# Mutating a helical minibinder against a Flavobacteriaceae monooxygenase family protein

An isoleucine anchors this site, offering a hydrophobic side chain from a helix that also carries lysine and glutamate. It belongs to our target, an antibiotic biosynthesis monooxygenase family protein from Flavobacteriaceae, or possibly one domain of it.

Target sequence: MIVRVFTAEVPKNLHAEFESKFKEISVPLVQGQQGLIRLEIARPTQWNPDTFSMISYWSSEEDIRLFAGEQWNKAHIPAGMEKYIQSCSVQHFEQIGLYAGDGPIK

The starting binder has 66 residues and meets the target with two helices: SLIREMQEALREARRAFMSIVAHGFDYLDEQGGEEAAKAREALEELRDEMLERFSRLQREIRKLAQ

Computed backbone of the complex, before any changes:
Amino acid sequence: MIVRVFTAEVPKNLHAEFESKFKEISVPLVQGQQGLIRLEIARPTQWNPDTFSMISYWSSEEDIRLFAGEQWNKAHIPAGMEKYIQSCSVQHFEQIGLYAGDGPIK
Amino acid sequence: SLIREMQEALREARRAFMSIVAHGFDYLDEQGGEEAAKAREALEELRDEMLERFSRLQREIRKLAQ
């Protein structure tokens, strides 16, 4: 299982509008993909004040490539989000464990 | 290969469709009012229906690769 961590830097004055579009455009676009297991989005905190995140969990690298294209391991600004995103990054990890607050999830 | 070309074309079609949806939301949000709100709900439903159709097509193309 592959963990894909996407981050996007968004100017503070655009946070509310971006968050709405993140939920209405980005989430549905990813949810429809074969091989997606789980999807999480997060807004900035005071410790990371301008960065949003999408963390997605995929069955395989091929499923990610079908979603993101041949250059899936490079960050690209998502379609429809160009006016919000100053910069973005993507990293991929192999999952080695999954744990809940009251114990591991099998 | 023709399978790879179909997969890439589908990916681009999904992205293009969602760009239309994103711009449509921007336009309707700027218009405001009851008619724009009704159109926005219709666009949200169309978004969901089309994404399901794209997902089905992706699965069918992948079967051809087997």

Every structure and outcome here is a computer prediction, not a laboratory measurement. Each trial mutates the incumbent, the best design so far, and is judged against it. Mutations are always in the binder, and the target's residues are labelled as such.

## Trial 1: R11K, R14K, D26E

R11 lies against target F67, A68 and G69, R14 against target L29 and Q33, and D26 pairs with target K21. We flag this variant as probably looser than the incumbent. No reliable pose emerges. All charges are preserved, so side-chain shape or reach may matter.

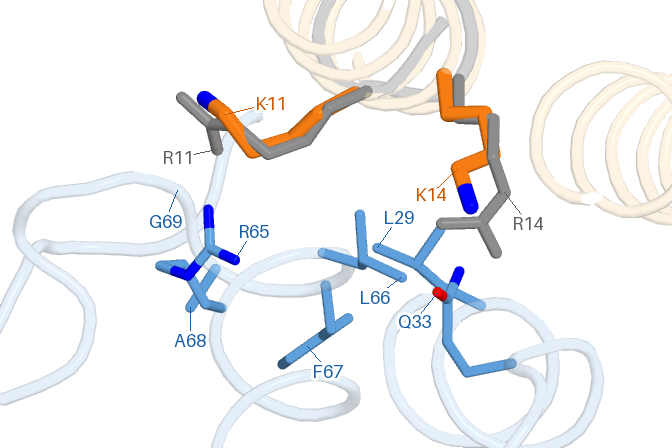
R11K and R14K near target L29, Q33 and F67, with old side chains gray, new ones orange and target residues blue. Dashes in these pictures mark polar contacts in a single prediction; the text follows the consensus of the predictions, so the two can differ.

## Trial 2: Q7T, R14E, L51Y, R59L

Q7 rests on target L66, R14 on target L29 and Q33, and L51 on target P28, while R59 grazes target Q34. We'd expect much weaker binding than the incumbent's. The pose is uncertain, leaving the cause open.

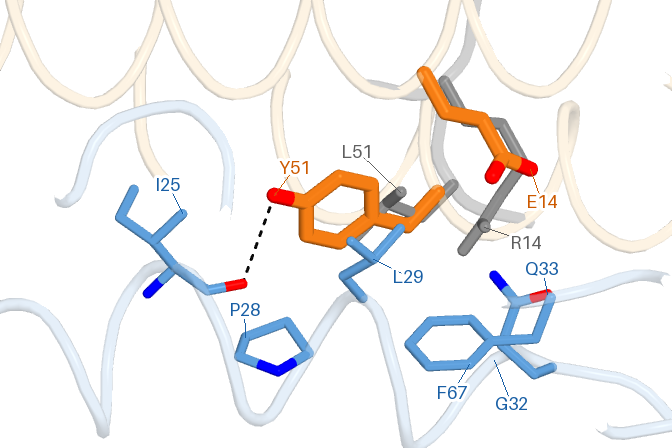
R14E and L51Y near target P28, L29 and Q33.

## Trial 3: R14E, F25Y, D29S

R14 hydrogen-bonds to the backbone of target L29, F25 covers target E24 and I25, and D29 brushes target K21. These mutations leave the predicted hold about as it was, and the incumbent stays. E14 touches target L29 and hydrogen-bonds to target Q33, which binder Q58 releases. Y25 keeps the ring's contacts. R14E alone therefore seems unlikely to explain trial 2.

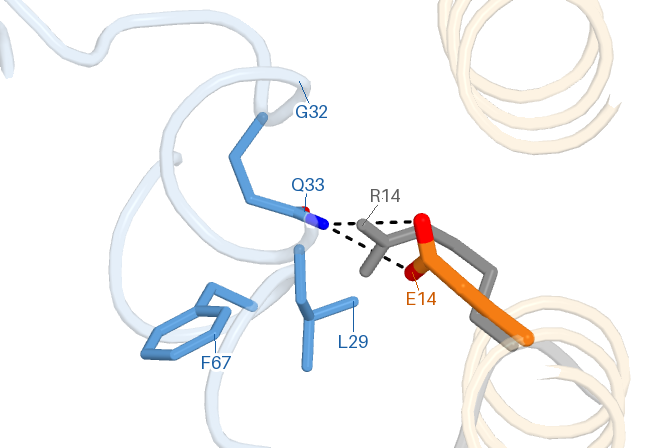
R14E near target L29 and Q33.

## Trial 4: R11Q, A22L, R40Q, R62I

R11 meets target F67 through G69, and A22 touches target I25. R40 and R62 form salt bridges with target E24 and D63, respectively. The variant is flagged as probably looser. It has no dependable pose, but removing the charges behind those bridges is a plausible cost.

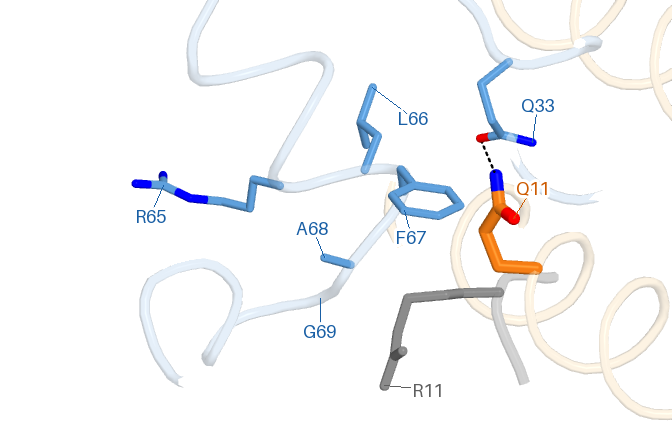
R11Q near target F67, A68 and G69.

## Trial 5: R15Y, V21L, R47A

R15 skims target I77 and A79, V21 sits on target I25, and R47 touches target P28 and hydrogen-bonds to the backbone of target E24. We'd expect weaker binding. The placement is unresolved, though alanine cannot make R47's side-chain hydrogen bond.

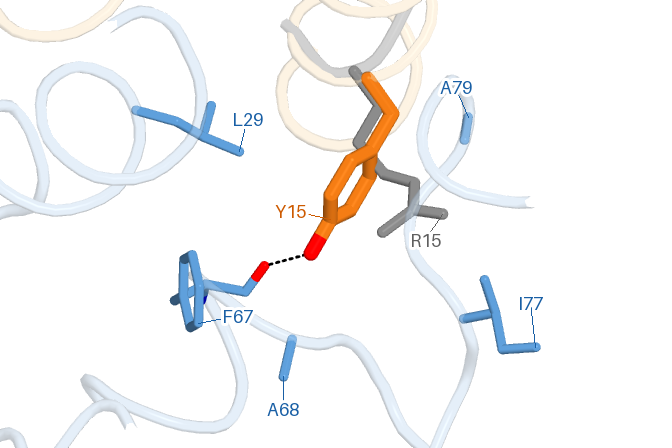
R15Y near target L29, F67 and A79.

## Trial 6: R14M, A22L, S55N

R14 contacts target L29 and Q33, A22 reaches only target I25, and S55 hydrogen-bonds to the backbone of target G32. The predicted hold becomes much tighter, and this is the new incumbent.

L22 now spans target K21, I25, G80 and M81. M14 stays on target L29, where binder R15 joins it, and N55 rests against target G32. Leucine probably fills hydrophobic space that alanine left empty. Still, A22L also appears in the weaker trial 4, and no mutation here is tested alone.

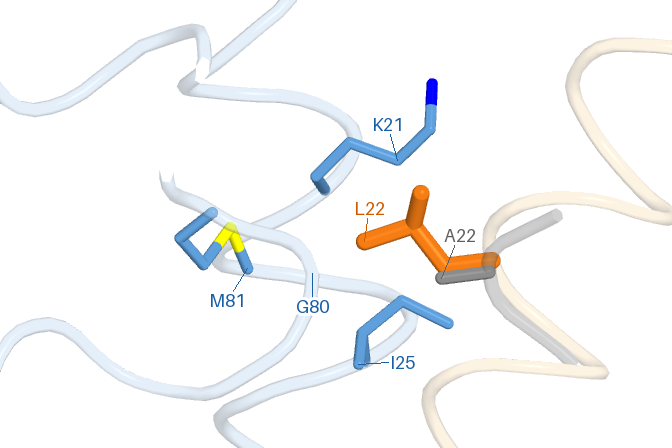
A22L among target K21, I25, G80 and M81.

## Trial 7: S19A, F25N, D26P

S19 grazes target G80, F25 covers target E24 and I25, and D26 pairs with target K21. We flag the variant as probably far looser. No trustworthy pose results. Asparagine gives up the aromatic surface, while proline removes a charge and may distort the first helix.

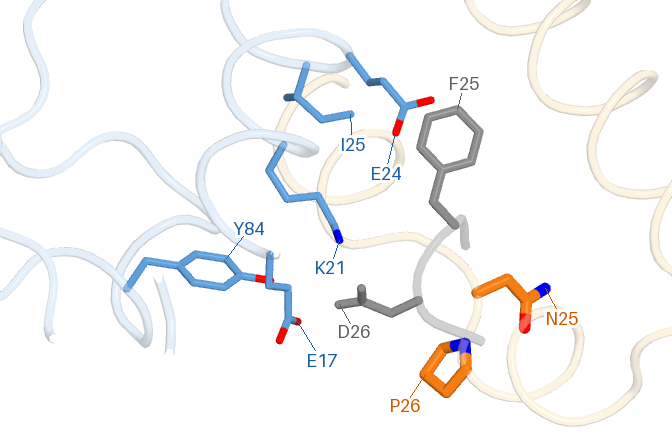
D26P and F25N, laid onto the earlier design's pose, near target K21, E24 and I25.

## Trial 8: R11V, F25D, N55Q

R11 runs along target F67 through G69, F25 lies over target E24 and I25, and N55 meets target G32. We'd expect much weaker binding. The pose is unsettled, but aspartate would put a negative charge beside target E24, a likely repulsion.

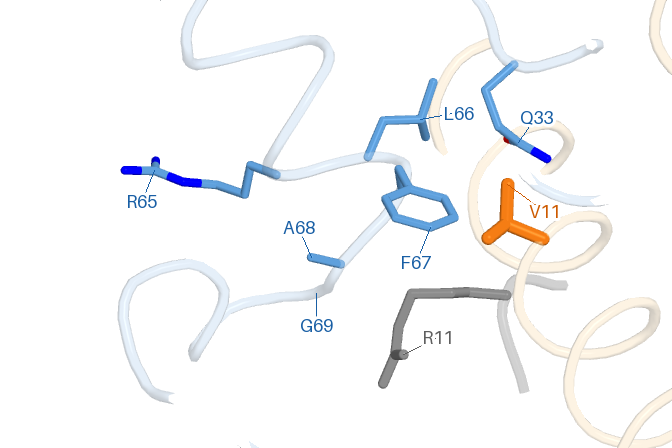
R11V near target F67, A68 and G69.

## Trial 9: R4Y, E8N, L51I, R59S

R4 pairs with target E70, E8 brushes target G69, L51 covers target P28 and L29, and R59 touches target Q34. The modelled hold loosens. Y4 and N8 find no stable partner, S59 only grazes target Q34, and both I51 and R15 lose target L29. Thinner packing and the missing salt bridge may both contribute.

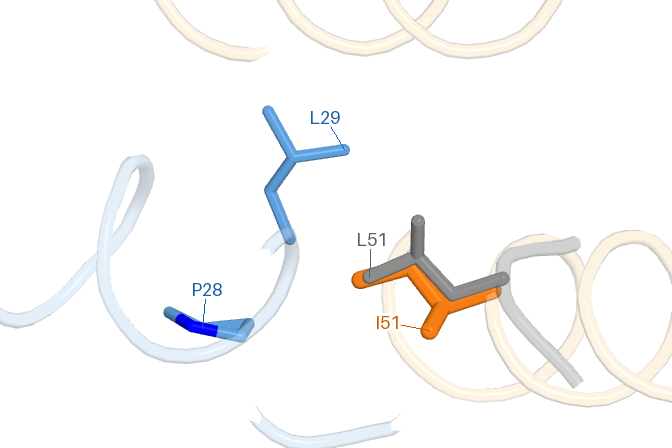
L51I beside target P28 and L29.

## Trial 10: L22Y, L51I, Q58P, R62E

L22 sits between target I25 and M81, L51 covers target P28 and L29, Q58 hydrogen-bonds to target Q33, and R62 pairs with target E62 and D63. This variant is flagged as probably far looser. Its pose is uncertain, but glutamate would face acidic neighbours, and proline could disrupt the second helix.

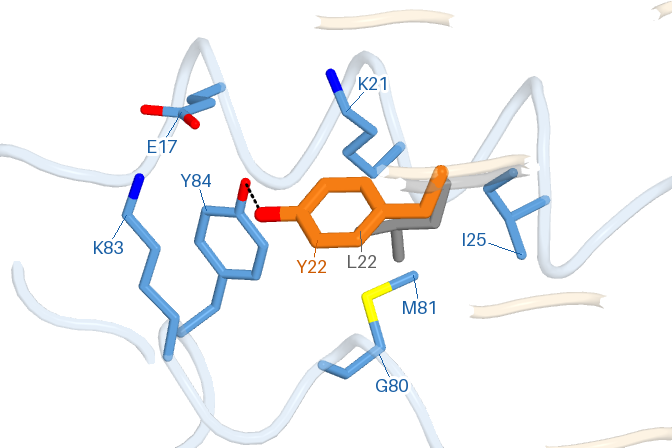
L22Y near target K21, I25, G80 and M81.

## Trial 11: R11Q, L51R, R62W

R11 contacts target F67 through G69, L51 target P28 and L29, and R62 target Q34, E62, D63 and L66. We'd expect much weaker binding. Q11 shifts to target Q33 and L66, R51 keeps only target P28, and W62 only target Q34. Binder M14 loses target L29, and M18 trades target I25 for P28. The binder seems to slip, giving up salt bridges and central packing.

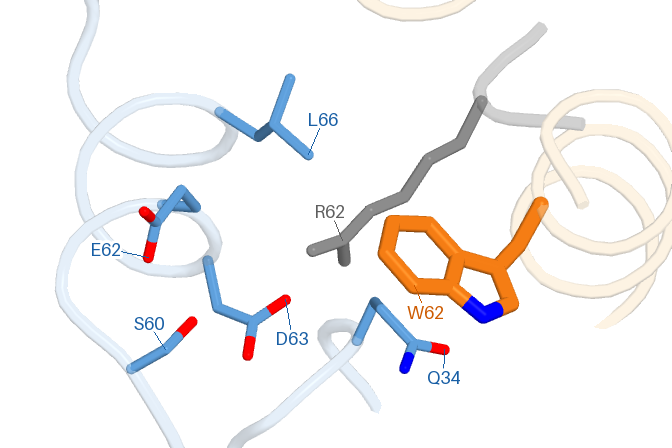
R62W near target Q34, E62, D63 and L66.

## Trial 12: R4G, R11F, L22W, Q58E

R4 pairs with target E70, R11 lines target F67 through G69, L22 spans target K21, I25, G80 and M81, and Q58 bonds to target Q33. The predicted hold becomes much looser. G4 loses contact, F11 meets target Q33 and F67, and E58 only skims target Q34. W22 loses target G80 and M81, suggesting that tryptophan fits this hollow poorly.

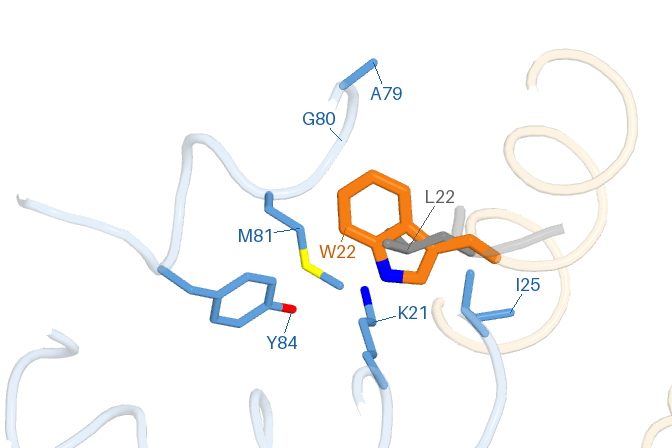
L22W near target K21, I25, G80 and M81.

## Trial 13: R4H, L22I, R47K

R4 pairs with target E70, L22 reaches from target K21 to M81, and R47 contacts target E24 and P28. We flag this as probably far looser. H4 hardly reaches target E70, I22 loses target K21, and K47 loses target P28. Binder M14 and R15 also leave target L29. Despite new contacts elsewhere, these modest swaps seem to unseat the packing.

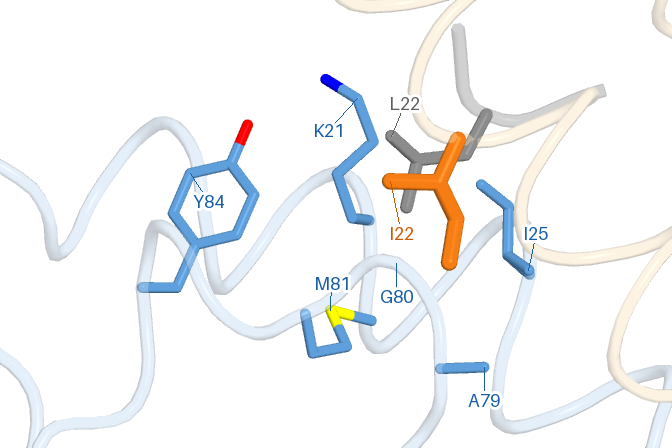
L22I near target K21, I25, G80 and M81.

## Trial 14: L22V, F25N, Q58D

L22 and F25 share target I25, and Q58 hydrogen-bonds to target Q33. We'd expect much weaker binding. No convincing pose appears; the smaller side chains may leave target I25 poorly covered.

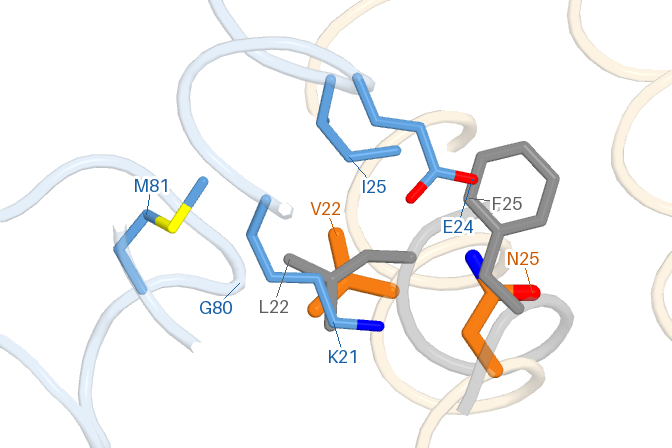
L22V and F25N near target E24, I25 and M81.

## Trial 15: R15W, A39G, R56E

R15 touches target L29 and hydrogen-bonds to the backbone of target F67, while A39 and R56 have no lasting target contact. The predicted hold tightens, and the variant becomes the incumbent.

W15 keeps both interactions and adds packing against target F67 and P78. Binder R11 gains target L66, and S19 gains target A79. Tryptophan is the likeliest contributor, since it combines a broad hydrophobic ring with a hydrogen-bond donor, and G39 and E56 remain out of contact.

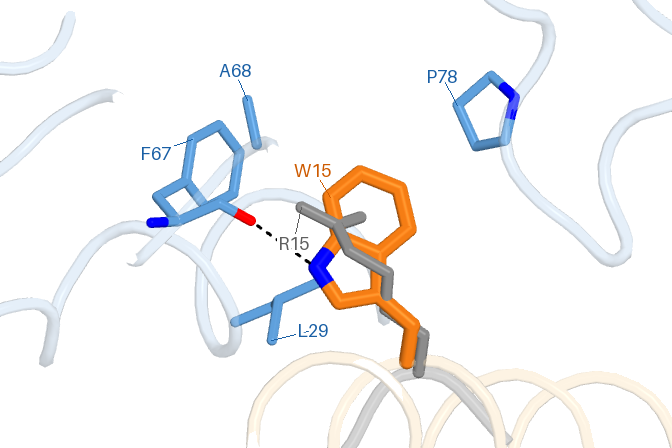
R15W among target L29, F67 and P78.

## Trial 16: I20G, E30A, E52A, I61L

None of these residues steadily touches the target. We flag the variant as probably tighter, and it becomes the incumbent. The replacements make no stable contact either, so the contacts do not explain the gain.

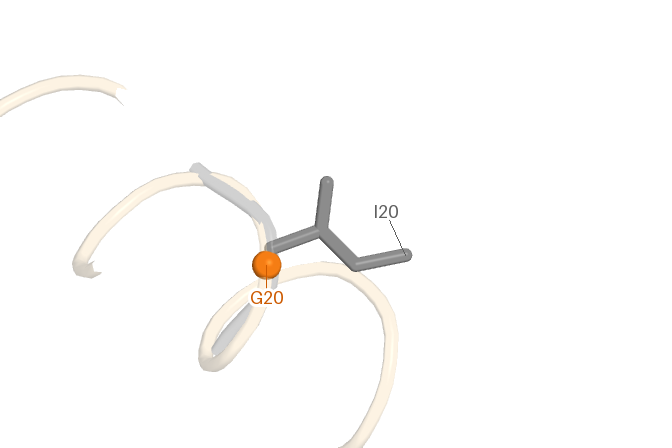
I20G, with no target residue close enough to draw.

## Trial 17: D26P, R40Q, E44L, R62H

D26 pairs with target K21 and K83, R40 with target E24, and R62 with target D63, while E44 sits near the like-charged target E24. We'd expect much weaker binding. The pose is unreliable, but lost salt bridges and a helical proline could outweigh any relief of repulsion.

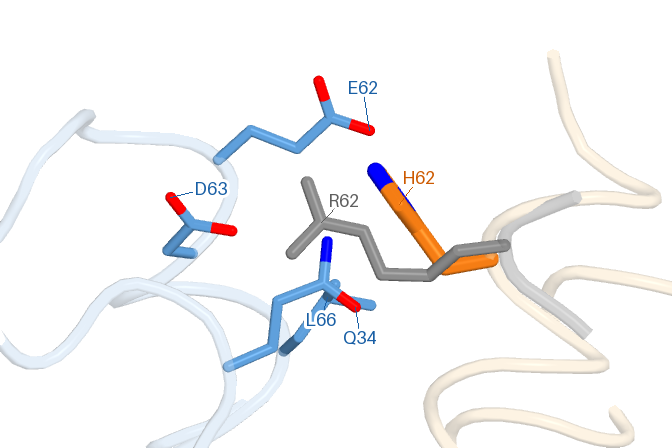
R62H near target Q34, E62, D63 and L66.

## Trial 18: F25V, D26A, L51F

F25 covers target E24 and I25, D26 pairs with target K21 and K83, and L51 lies on target P28 and L29. The modelled hold becomes much looser. With no clear pose, the lost ring, lost charge and added bulk all remain suspects.

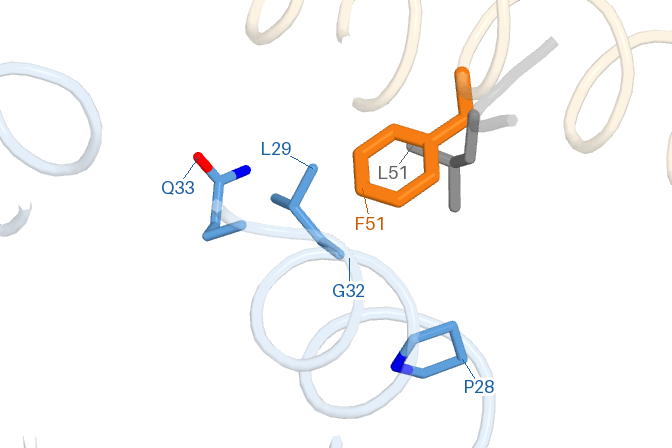
L51F near target P28 and L29.

## What this target wants

The best design comes from trial 16 and also carries the mutations of trials 6 and 15. It has a confidently modelled interface and is predicted to bind far better than the start.

Final sequence: SLIREMQEALREAMWAFMSGVLHGFDYLDAQGGEEAAKGREALEELRDEMLARFNELQRELRKLAQ

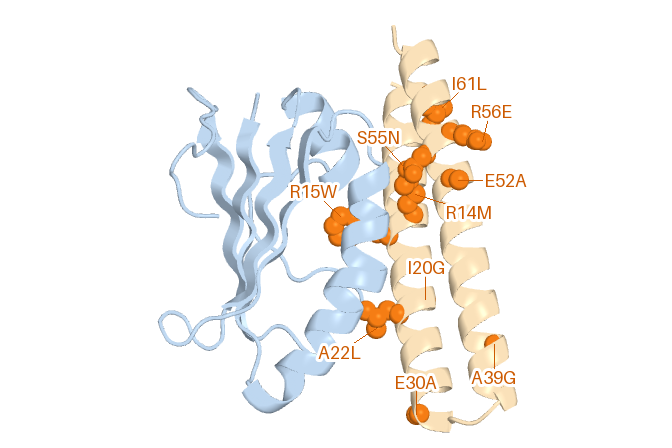
The final complex, with the target pale blue, the binder pale orange and side chains that differ from the start as orange spheres.

The predictions favor a hydrophobic centre over target I25, P28 and L29, supplied by binder W15, M18, V21, L22, F25 and L51. Position 15 suits tryptophan, which reaches target F67 and P78. Position 22 suits leucine, as every variant replacing it fares far worse. Position 25 appears to need an aromatic ring, with tyrosine tolerated, and position 51 does best as leucine.

Around that centre, they favor keeping binder D26 opposite target K21 and K83, R40 opposite target E24, and R62 opposite target D63. They also favor the long arginines at 11 and 47, which lie along target L66 through G69 and against target P28, respectively. Position 14 seems more permissive.

The modelled results argue against helical prolines, acidic side chains facing target E24 or D63 from positions 25 or 62, and assuming that a similar residue will fit. Because mutations always come in groups, each positional preference remains an inference.